# Fitting a nanobody to the surface of RimM

How does a protein grip a surface where small hydrophobic patches lie among charged side chains and exposed backbone? It has to cover the nonpolar atoms while finding partners for any polar groups it takes away from water. Our target, the ribosome maturation factor RimM from Desulfococcus, poses this problem to a nanobody.

Target sequence: MKEEACFIIGKIIGVHGVRGNLKLYPHIESMALLEPGVTVYVGNPENTGATYAIRWAKPHHRTILLALDNVTDRDTAEALVGNDVFTEKSRLPVLEEGHYYWADLIGLAVRTTAFRELGIIASIFRTGSNDVYVIRDGKSEMLIPALASVVKNVDLKHGTMTVDLPEGLIPRD

Starting nanobody: QVQLVESGGGLVQAEGSLRLSCLVSGDTGIIDAMGWYRQAPGKQREFVARINKYGRTYYADSVRGRFTISKDNSKKTLYLQMGSLQPEDTAVYYCRLYGEDLYWGQGTQVTVSS

Structure prediction before any mutation:
């Protein structure tokens, strides 16, 4: 149980309509984990969450509309708002090179190509053109665009990300 | 006031095991990650392991396969299970919290005898 490896797919941030559809803020770029019939957990990864089968899922702006079996009215859906949607790590598809699950990126130590440490990835948000990593170093924050010209290396084994920033943009702290 | 208190250190023979604990008290706000660092006499503090808020773990090469980081959010406790200990693992081990602010613990001594 304590070593049960769970992977967060996203967070339920709201409801859509009156038929029990959910708004999922995704931590993934692929819909492969949300195919009809797939079983997911909804709740807290540290506790046994309730299991649900996916009826369907589809992209909707910056979220995913998600329909779960037995979640068919607004009141039932509202009770799930705030929960994580997750699965076992063994069910994760292999992503294409250069693509990462957000849950793997949170907590990486970010450094420049000159090995200047910038802080820890604290959060990620999506824009219309790219993801943005929020790097926190205490009370200081720095935004790093997830572009191939900027992100030079991601080492999930050691928990680091190497970025190439113009020297004029590097904080002098 | 946030405090990180390490415990579980001590003297152990080579190839032995120890489990370190780090109890978190106070209002930390959002916690992004927690980890362990160590500092041997005369050396710089070095990264050992980190766990993020989703349970993903990262290790230094020198400890991978021998150490396991874990957490118990209900007990507000971070753990480091250390196995196959060697004399070069001798150091003061520090708990680290990355959140709305940064915190260090006071450290706990681990000594591995040959």
């Amino acid at each position: 149980m304590k070593e049960e490896a769970c992977f967060i797919i996203g967070k339920i941030i709201g409801v859509h309509g009156v038929r029990g559809n959910l708004k999922l803020y995704p931590h993934i770029e692929s819909m492969a984990l949300l195919e009809p019939g797939v079983t997911v957990y909804v709740g807290n990864p540290e506790n046994t969450g309730a299991t649900y089968a996916i009826r369907w899922a589809k992209p909707h702006h910056r979220t995913i509309l998600l329909a779960l079996d037995n979640v068919t009215d607004r009141d039932t859906a509202e009770a799930l708002v705030g929960n994580d949607v997750f699965t076992e790590k063994s069910r994760l598809p292999v992503l294409e090179e250069g693509h990462y699950y957000w849950a793997d990126l949170i907590g990486l130590a970010v450094r420049t190509t000159a090995f200047r440490e910038l802080g820890i990835i604290a959060s990620i948000f999506r824009t219309g053109s790219n993801d943005v990593y929020v790097i926190r170093d205490g009370k200081s924050e720095m935004l790093i665009p997830a572009l191939a010209s900027v992100v030079k290396n991601v080492d999930l084994k050691h928990g680091t990300m190497t970025v190439d920033l113009p020297e004029g943009l590097i904080p002098r702290d | 006031q946030v405090q990180l208190v390490e415990s579980g250190g001590g003297l152990v023979q080579a190839e032995g095991s120890l489990r370190l604990s780090c109890l978190v008290s106070g209002d930390t706000g959002i916690i992004d990650a927690m980890g362990w660092y160590r500092q041997a006499p005369g050396k710089q503090r070095e990264f050992v392991a980190r766990i993020n808020k989703y349970g993903r773990t990262y290790y230094a090469d020198s400890v991978r396969g021998r150490f396991t980081i874990s957490k118990d959010n209900s007990k507000k406790t971070l753990y480091l299970q250390m196995g196959s200990l060697q004399p070069e693992d001798t150091a003061v081990y520090y708990c680290r919290l990355y959140g709305e602010d940064l915190y260090w613990g006071q450290g706990t001594q681990v000594t591995v005898s040959s």

Every structure and binding outcome here comes from computational prediction, not measurement. Residues are numbered sequentially along each chain, without an antibody numbering scheme. Each mutant is made from, and compared with, the best design so far, called the template.

## The CDR2 and CDR3 contacts

What happens with Y54F/G99S? In the binder's CDR2, Y54 rests against target I8, H27, A103 and I106, while G99 in CDR3 grazes target R136 and G138.

Prediction: The pair is tolerated, without a gain, so the template stays. F54 keeps its neighbours except I8, and S99 remains peripheral. The tyrosine hydroxyl appears dispensable.

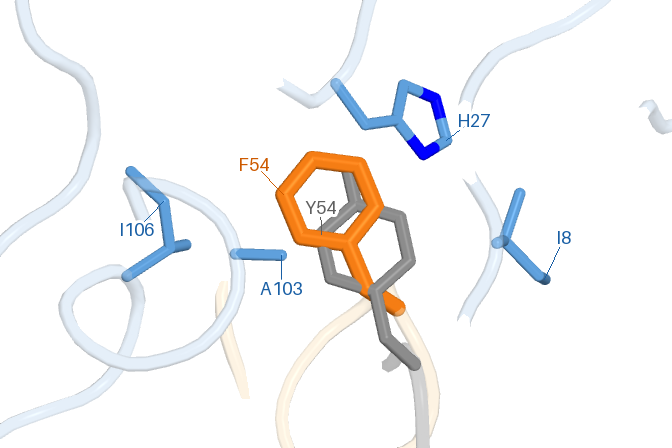
Y54F beside target I8, H27, A103 and I106, with the old side chain gray, the new one orange and target residues blue. Throughout, dashed lines are the polar contacts of just the one model drawn; the discussion ignores those that don't recur across predictions.

What about Y59V/L102N? Y59 in CDR2 only brushes target K157 and H158, and L102 in CDR3 lies against target D137 and G138.

Prediction: The modelled interface improves, and this mutant becomes the template. N102 hydrogen bonds to D137, V59 stays marginal, and binder R56 gains a hydrogen bond to the target's L156 backbone. An amide plausibly suits a carboxylate neighbour better than leucine does, though neither mutation is tested alone.

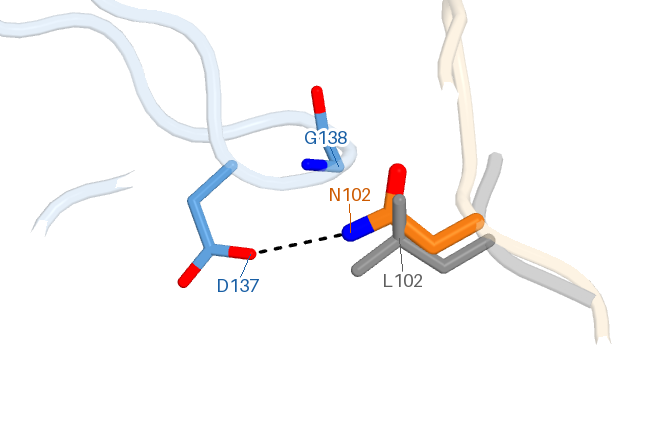
L102N beside target D137 and G138.

Can a smaller hydroxyl-bearing residue serve in CDR2, as in Y58T? Y58 hydrogen bonds to the target backbone at D104 and I106 and packs against L108, L156, H158 and G159.

Prediction: This mutant is expected to be a far weaker binder, and no reliable pose emerges. Threonine is probably too short to cover the patch that the ring spans.

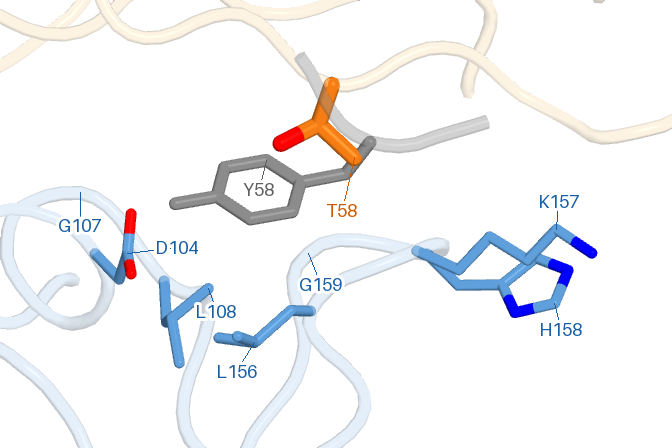
Y58T among target D104, L108, L156, H158 and G159.

Does reversing a CDR3 charge with E100K matter? E100 sits at the fringe of target R136, G138 and K139.

Prediction: Binding is essentially unchanged in the model, and the template keeps E100. K100 skims G138 and K139, apparently too loosely for its charge to count.

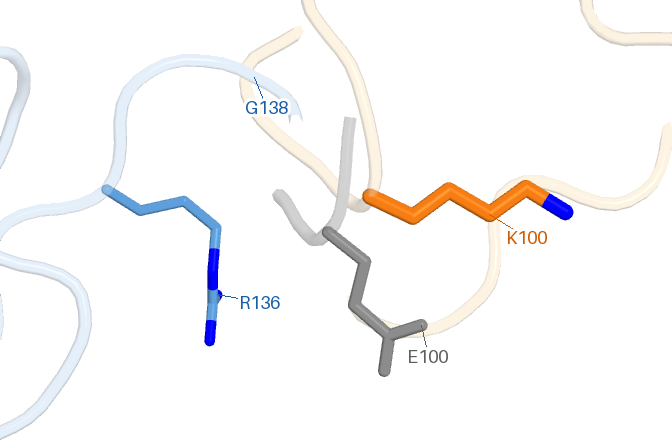
E100K near target R136 and G138.

What if two hydrogen-bonding side chains turn nonpolar, in Y58L/N102F? Y58 covers the target's L108 patch, and N102 bonds to target D137.

Prediction: The pair is predicted to destabilize the complex severely, leaving no dependable pose. Losing the ring, the amide or both could be responsible.

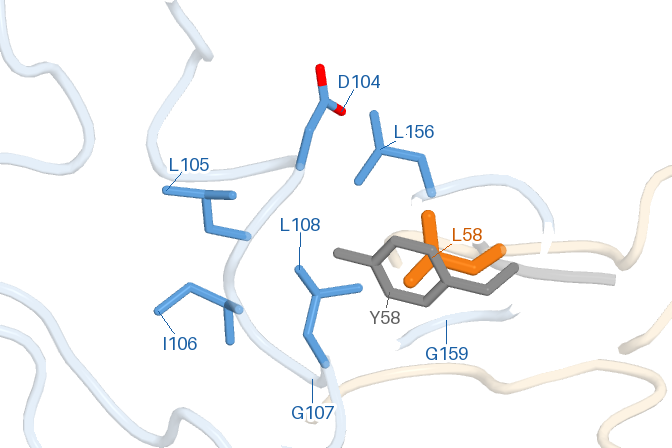
Y58L among target D104, I106, L108, L156 and G159.

And with a shorter acid added, in Y58L/E100D/N102F? The same Y58 and N102 contacts are at stake, along with E100's light touch on target R136, G138 and K139.

Prediction: The modelled interface deteriorates sharply against the template, and the binder cannot be placed with confidence. E100D evidently cannot offset the other two mutations.

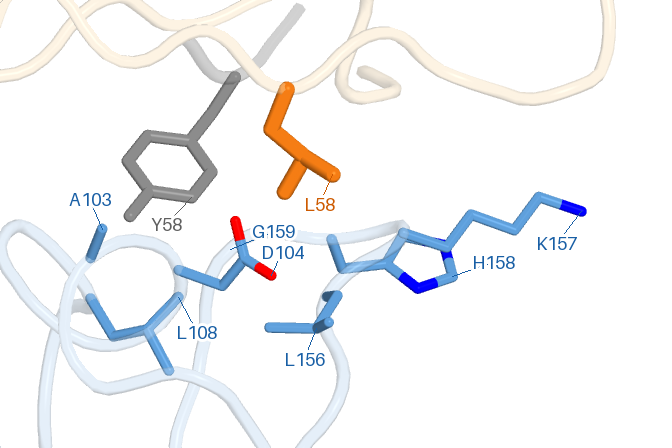
Y58L, from the triple mutant, among target D104, L108, L156 and H158.

What does a larger ring do, in Y58W? Recall that Y58 both packs on the target's L108 patch and bonds to its D104 and I106 backbone.

Prediction: This mutant is predicted to bind more tightly and becomes the template. W58 gives up those hydrogen bonds, makes one to the target's L156 backbone and lies against G107, L108, H158 and G159. Binder K53 and Y54 lose contact with target I106 and A103, respectively. A broad aromatic face with a hydrogen-bond donor seems to matter more than tyrosine's particular partners.

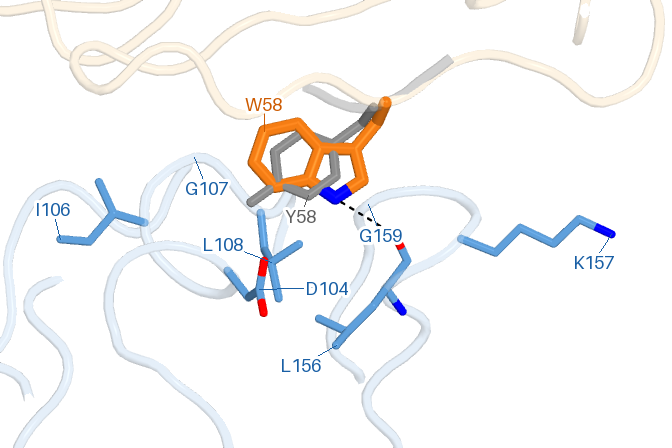
Y58W among target D104, I106, G107, L108, L156 and G159.

## Across the three loops

What follows from D32S/Y54F/E100D? D32 in CDR1 touches target A122 and forms a salt bridge with R136. Y54 now contacts target I8, H27 and I106, while E100 remains at the fringe.

Prediction: The combination is predicted to be advantageous, and all three mutations enter the template. S32 trades the salt bridge for a hydrogen bond to the A122 backbone, F54 rests on target A103 and I106, and the D100 backbone bonds to R136. Binder N102 also settles against target G138, while framework N73 leaves target E46. The small serine may fit better beside the target backbone, but no single mutation can be credited.

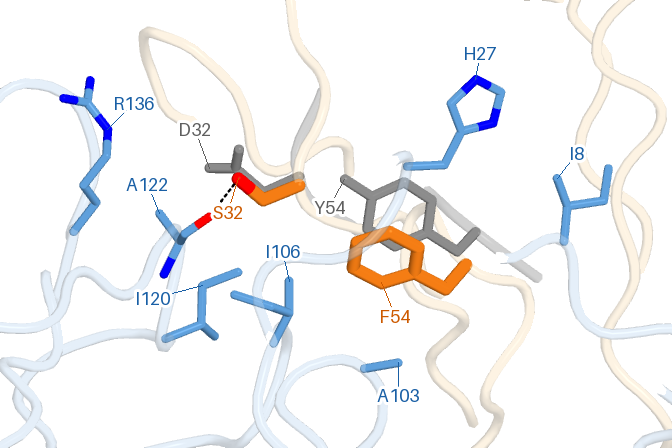
Y54F and D32S with target I8, H27, A103, I106, A122 and R136.

Suppose three side chains shrink: what does F54L/W58Y/N102G do? F54 covers target A103 and I106, W58 the L108 patch, and N102 bonds to target D137 and G138.

Prediction: Much weaker binding is expected, with no trustworthy pose. Tyrosine serves at binder position 58 in earlier templates, so losing the F54 ring or the N102 amide probably contributes.

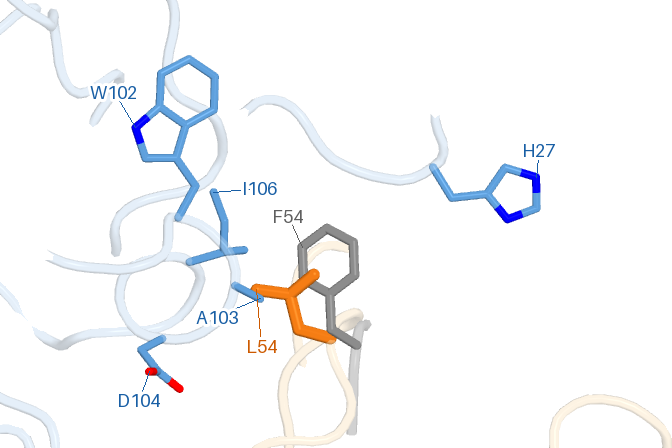
F54L, laid onto the earlier design's pose, near target H27, W102, A103 and I106.

How does N52R/W58Y/G99D fare? N52 in CDR2 hydrogen bonds to the target backbone at A103 and I106. W58 occupies its patch, and G99 grazes target R136.

Prediction: These mutations are predicted to be highly damaging, and the binder's placement becomes uncertain. Arginine may be too long to reproduce asparagine's close backbone bonds, although the other changes could share the blame.

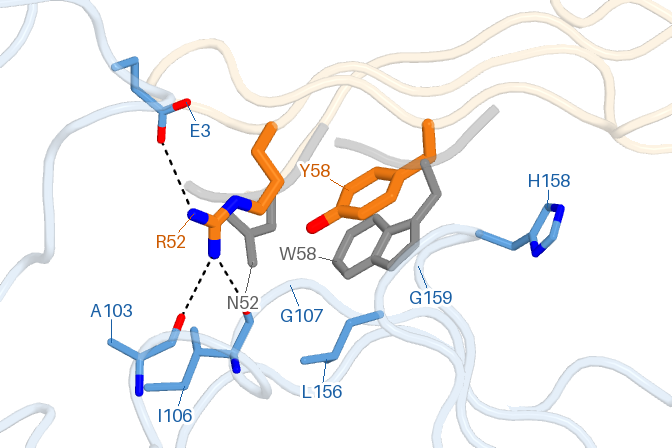
W58Y and N52R with target A103, I106, G107, L156 and H158.

What of W58L/G99S/N102F? It replaces the ring on the target's L108 patch, the glycine near target R136 and the amide bonded to target D137 and G138.

Prediction: The computed complex is strongly destabilized and has no credible pose. Since G99S is tolerated in an earlier mutant, suspicion falls on L58 and F102, whose effects remain unseparated.

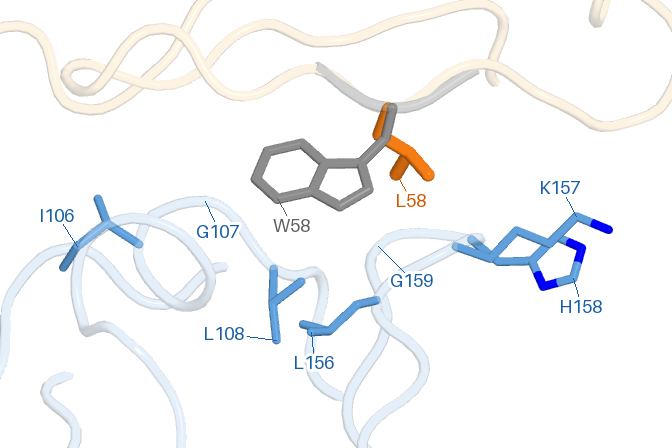
W58L, laid onto the earlier design's pose, among target G107, L108, L156 and H158.

## CDR3 and the target's R136 to K139 stretch

How does CDR3 respond to Y98W/G99K/N102V? Y98 leans on target I120, G99 lies near R136, and N102 bonds to target D137 and G138.

Prediction: This mutant is expected to be a weaker binder. W98 still meets I120, the K99 backbone bonds to R136, and binder D101 gains a bond to the target's K139 backbone. V102, however, only touches G138, and its lost hydrogen bonds may outweigh those gains.

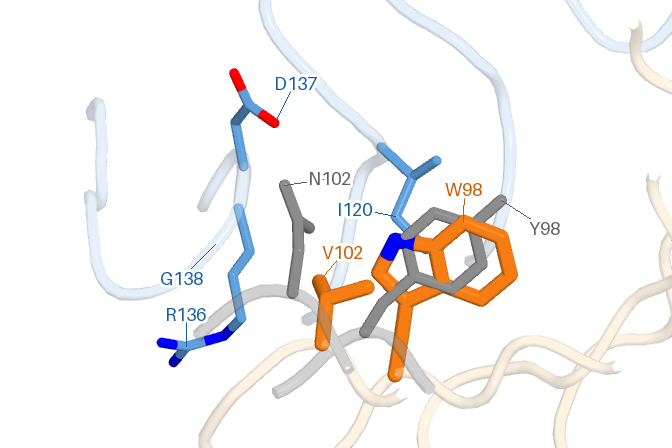
N102V and Y98W with target I120, R136, D137 and G138.

What about another charge reversal, D101R? D101 sits against target G138 and K139 and forms a salt bridge with that lysine.

Prediction: The modelled interface deteriorates. R101 finds no lasting partner, and neighbouring N102 loses its hydrogen bonds to target D137 and G138. A positive charge facing K139 probably unsettles this part of the loop.

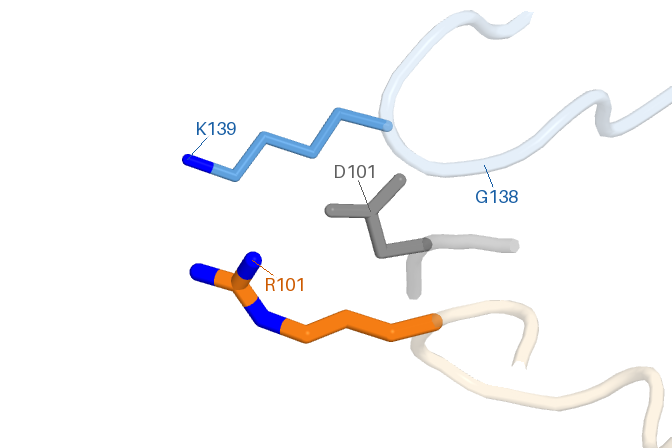
D101R beside target G138 and K139.

Does the acid's length matter, in D100E? D100 bonds to target R136 through its own backbone.

Prediction: The mutation is predicted to be tolerated, with no advantage, so D100 stays. Glutamate makes the same backbone bond, which suggests that E100D contributes little to the earlier three-mutation gain.

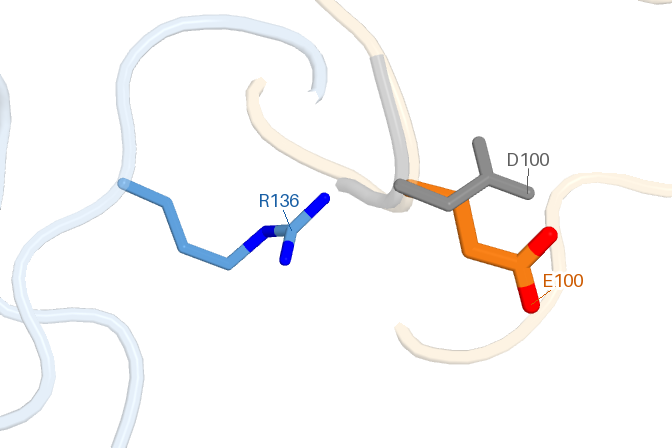
D100E beside target R136.

What happens at two lightly engaged positions with A33S/G99Y? A33 in CDR1 just reaches target G107 and I120, and G99 just reaches target R136.

Prediction: The mutant is predicted to bind far more weakly. Both new side chains stay marginal. Binder S32 loses its bond to target A122 and binder R56 its packing on target D104, although D100 gains a salt bridge with R136. Added bulk may shift the loops, but the contacts do not explain so large a drop.

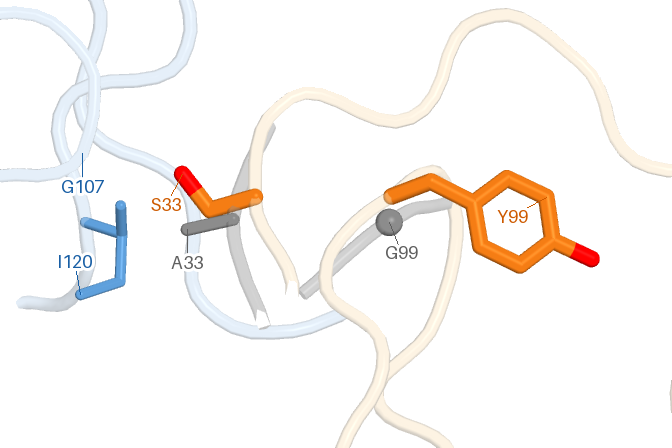
A33S and G99Y with target G107 and I120.

And G99H alone? The glycine, which has no side chain, makes only glancing contact with target R136.

Prediction: Histidine is predicted to destabilize the complex. It merely brushes target G138. Binder R96 gains a salt bridge with target D137, but N102 loses its bond to G138 and R56 its packing on target D104. The loop may need a small residue here to hold its shape.

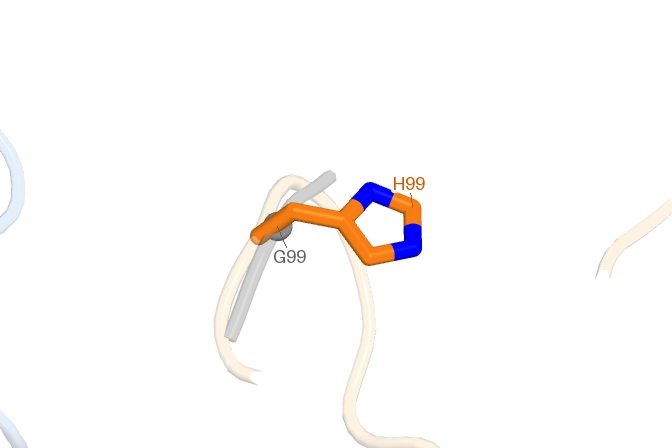
G99H, with no target residue close enough to be drawn.

## The whole interface

The best design carries D32S/Y54F/Y58W/Y59V/E100D/L102N. It is expected to be a much stronger binder than the starting nanobody, and its interface is predicted with moderate confidence.

Final sequence: QVQLVESGGGLVQAEGSLRLSCLVSGDTGIISAMGWYRQAPGKQREFVARINKFGRTWVADSVRGRFTISKDNSKKTLYLQMGSLQPEDTAVYYCRLYGDDNYWGQGTQVTVSS

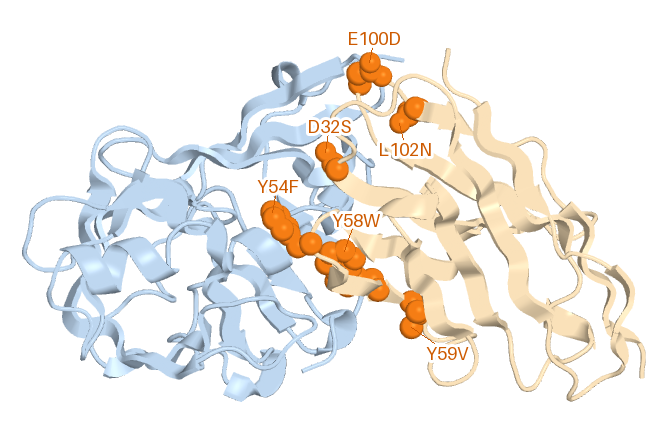
The final complex, with the target pale blue, the binder pale orange and side chains that differ from the start as orange spheres.

So what does RimM want from a binder? The predictions favor a large aromatic residue at binder position 58, with tryptophan ahead of tyrosine, covering the target's L108 patch and bonding to its backbone. They accept phenylalanine or tyrosine at 54, against target I106. Around these rings, the best design keeps R50 and N52 bonded to target backbone, R56 paired with target D104, and framework D61 and R64 on target H158 and K157, though none is tested alone.

In CDR3, the predictions favor an acid at 101 facing target K139, with Y98 retained on target I120. Asparagine at 102 and, in CDR1, serine at 32 supply short polar contacts, although both arrive with other mutations. Position 100 is permissive, accepting either acid or, in an earlier template, lysine.

The predictions disfavor a nonaromatic residue at 58, arginine at 101 and bulk at 99. Less certainly, because the evidence comes from combined mutations, they also disfavor replacing the amides at 52 and 102.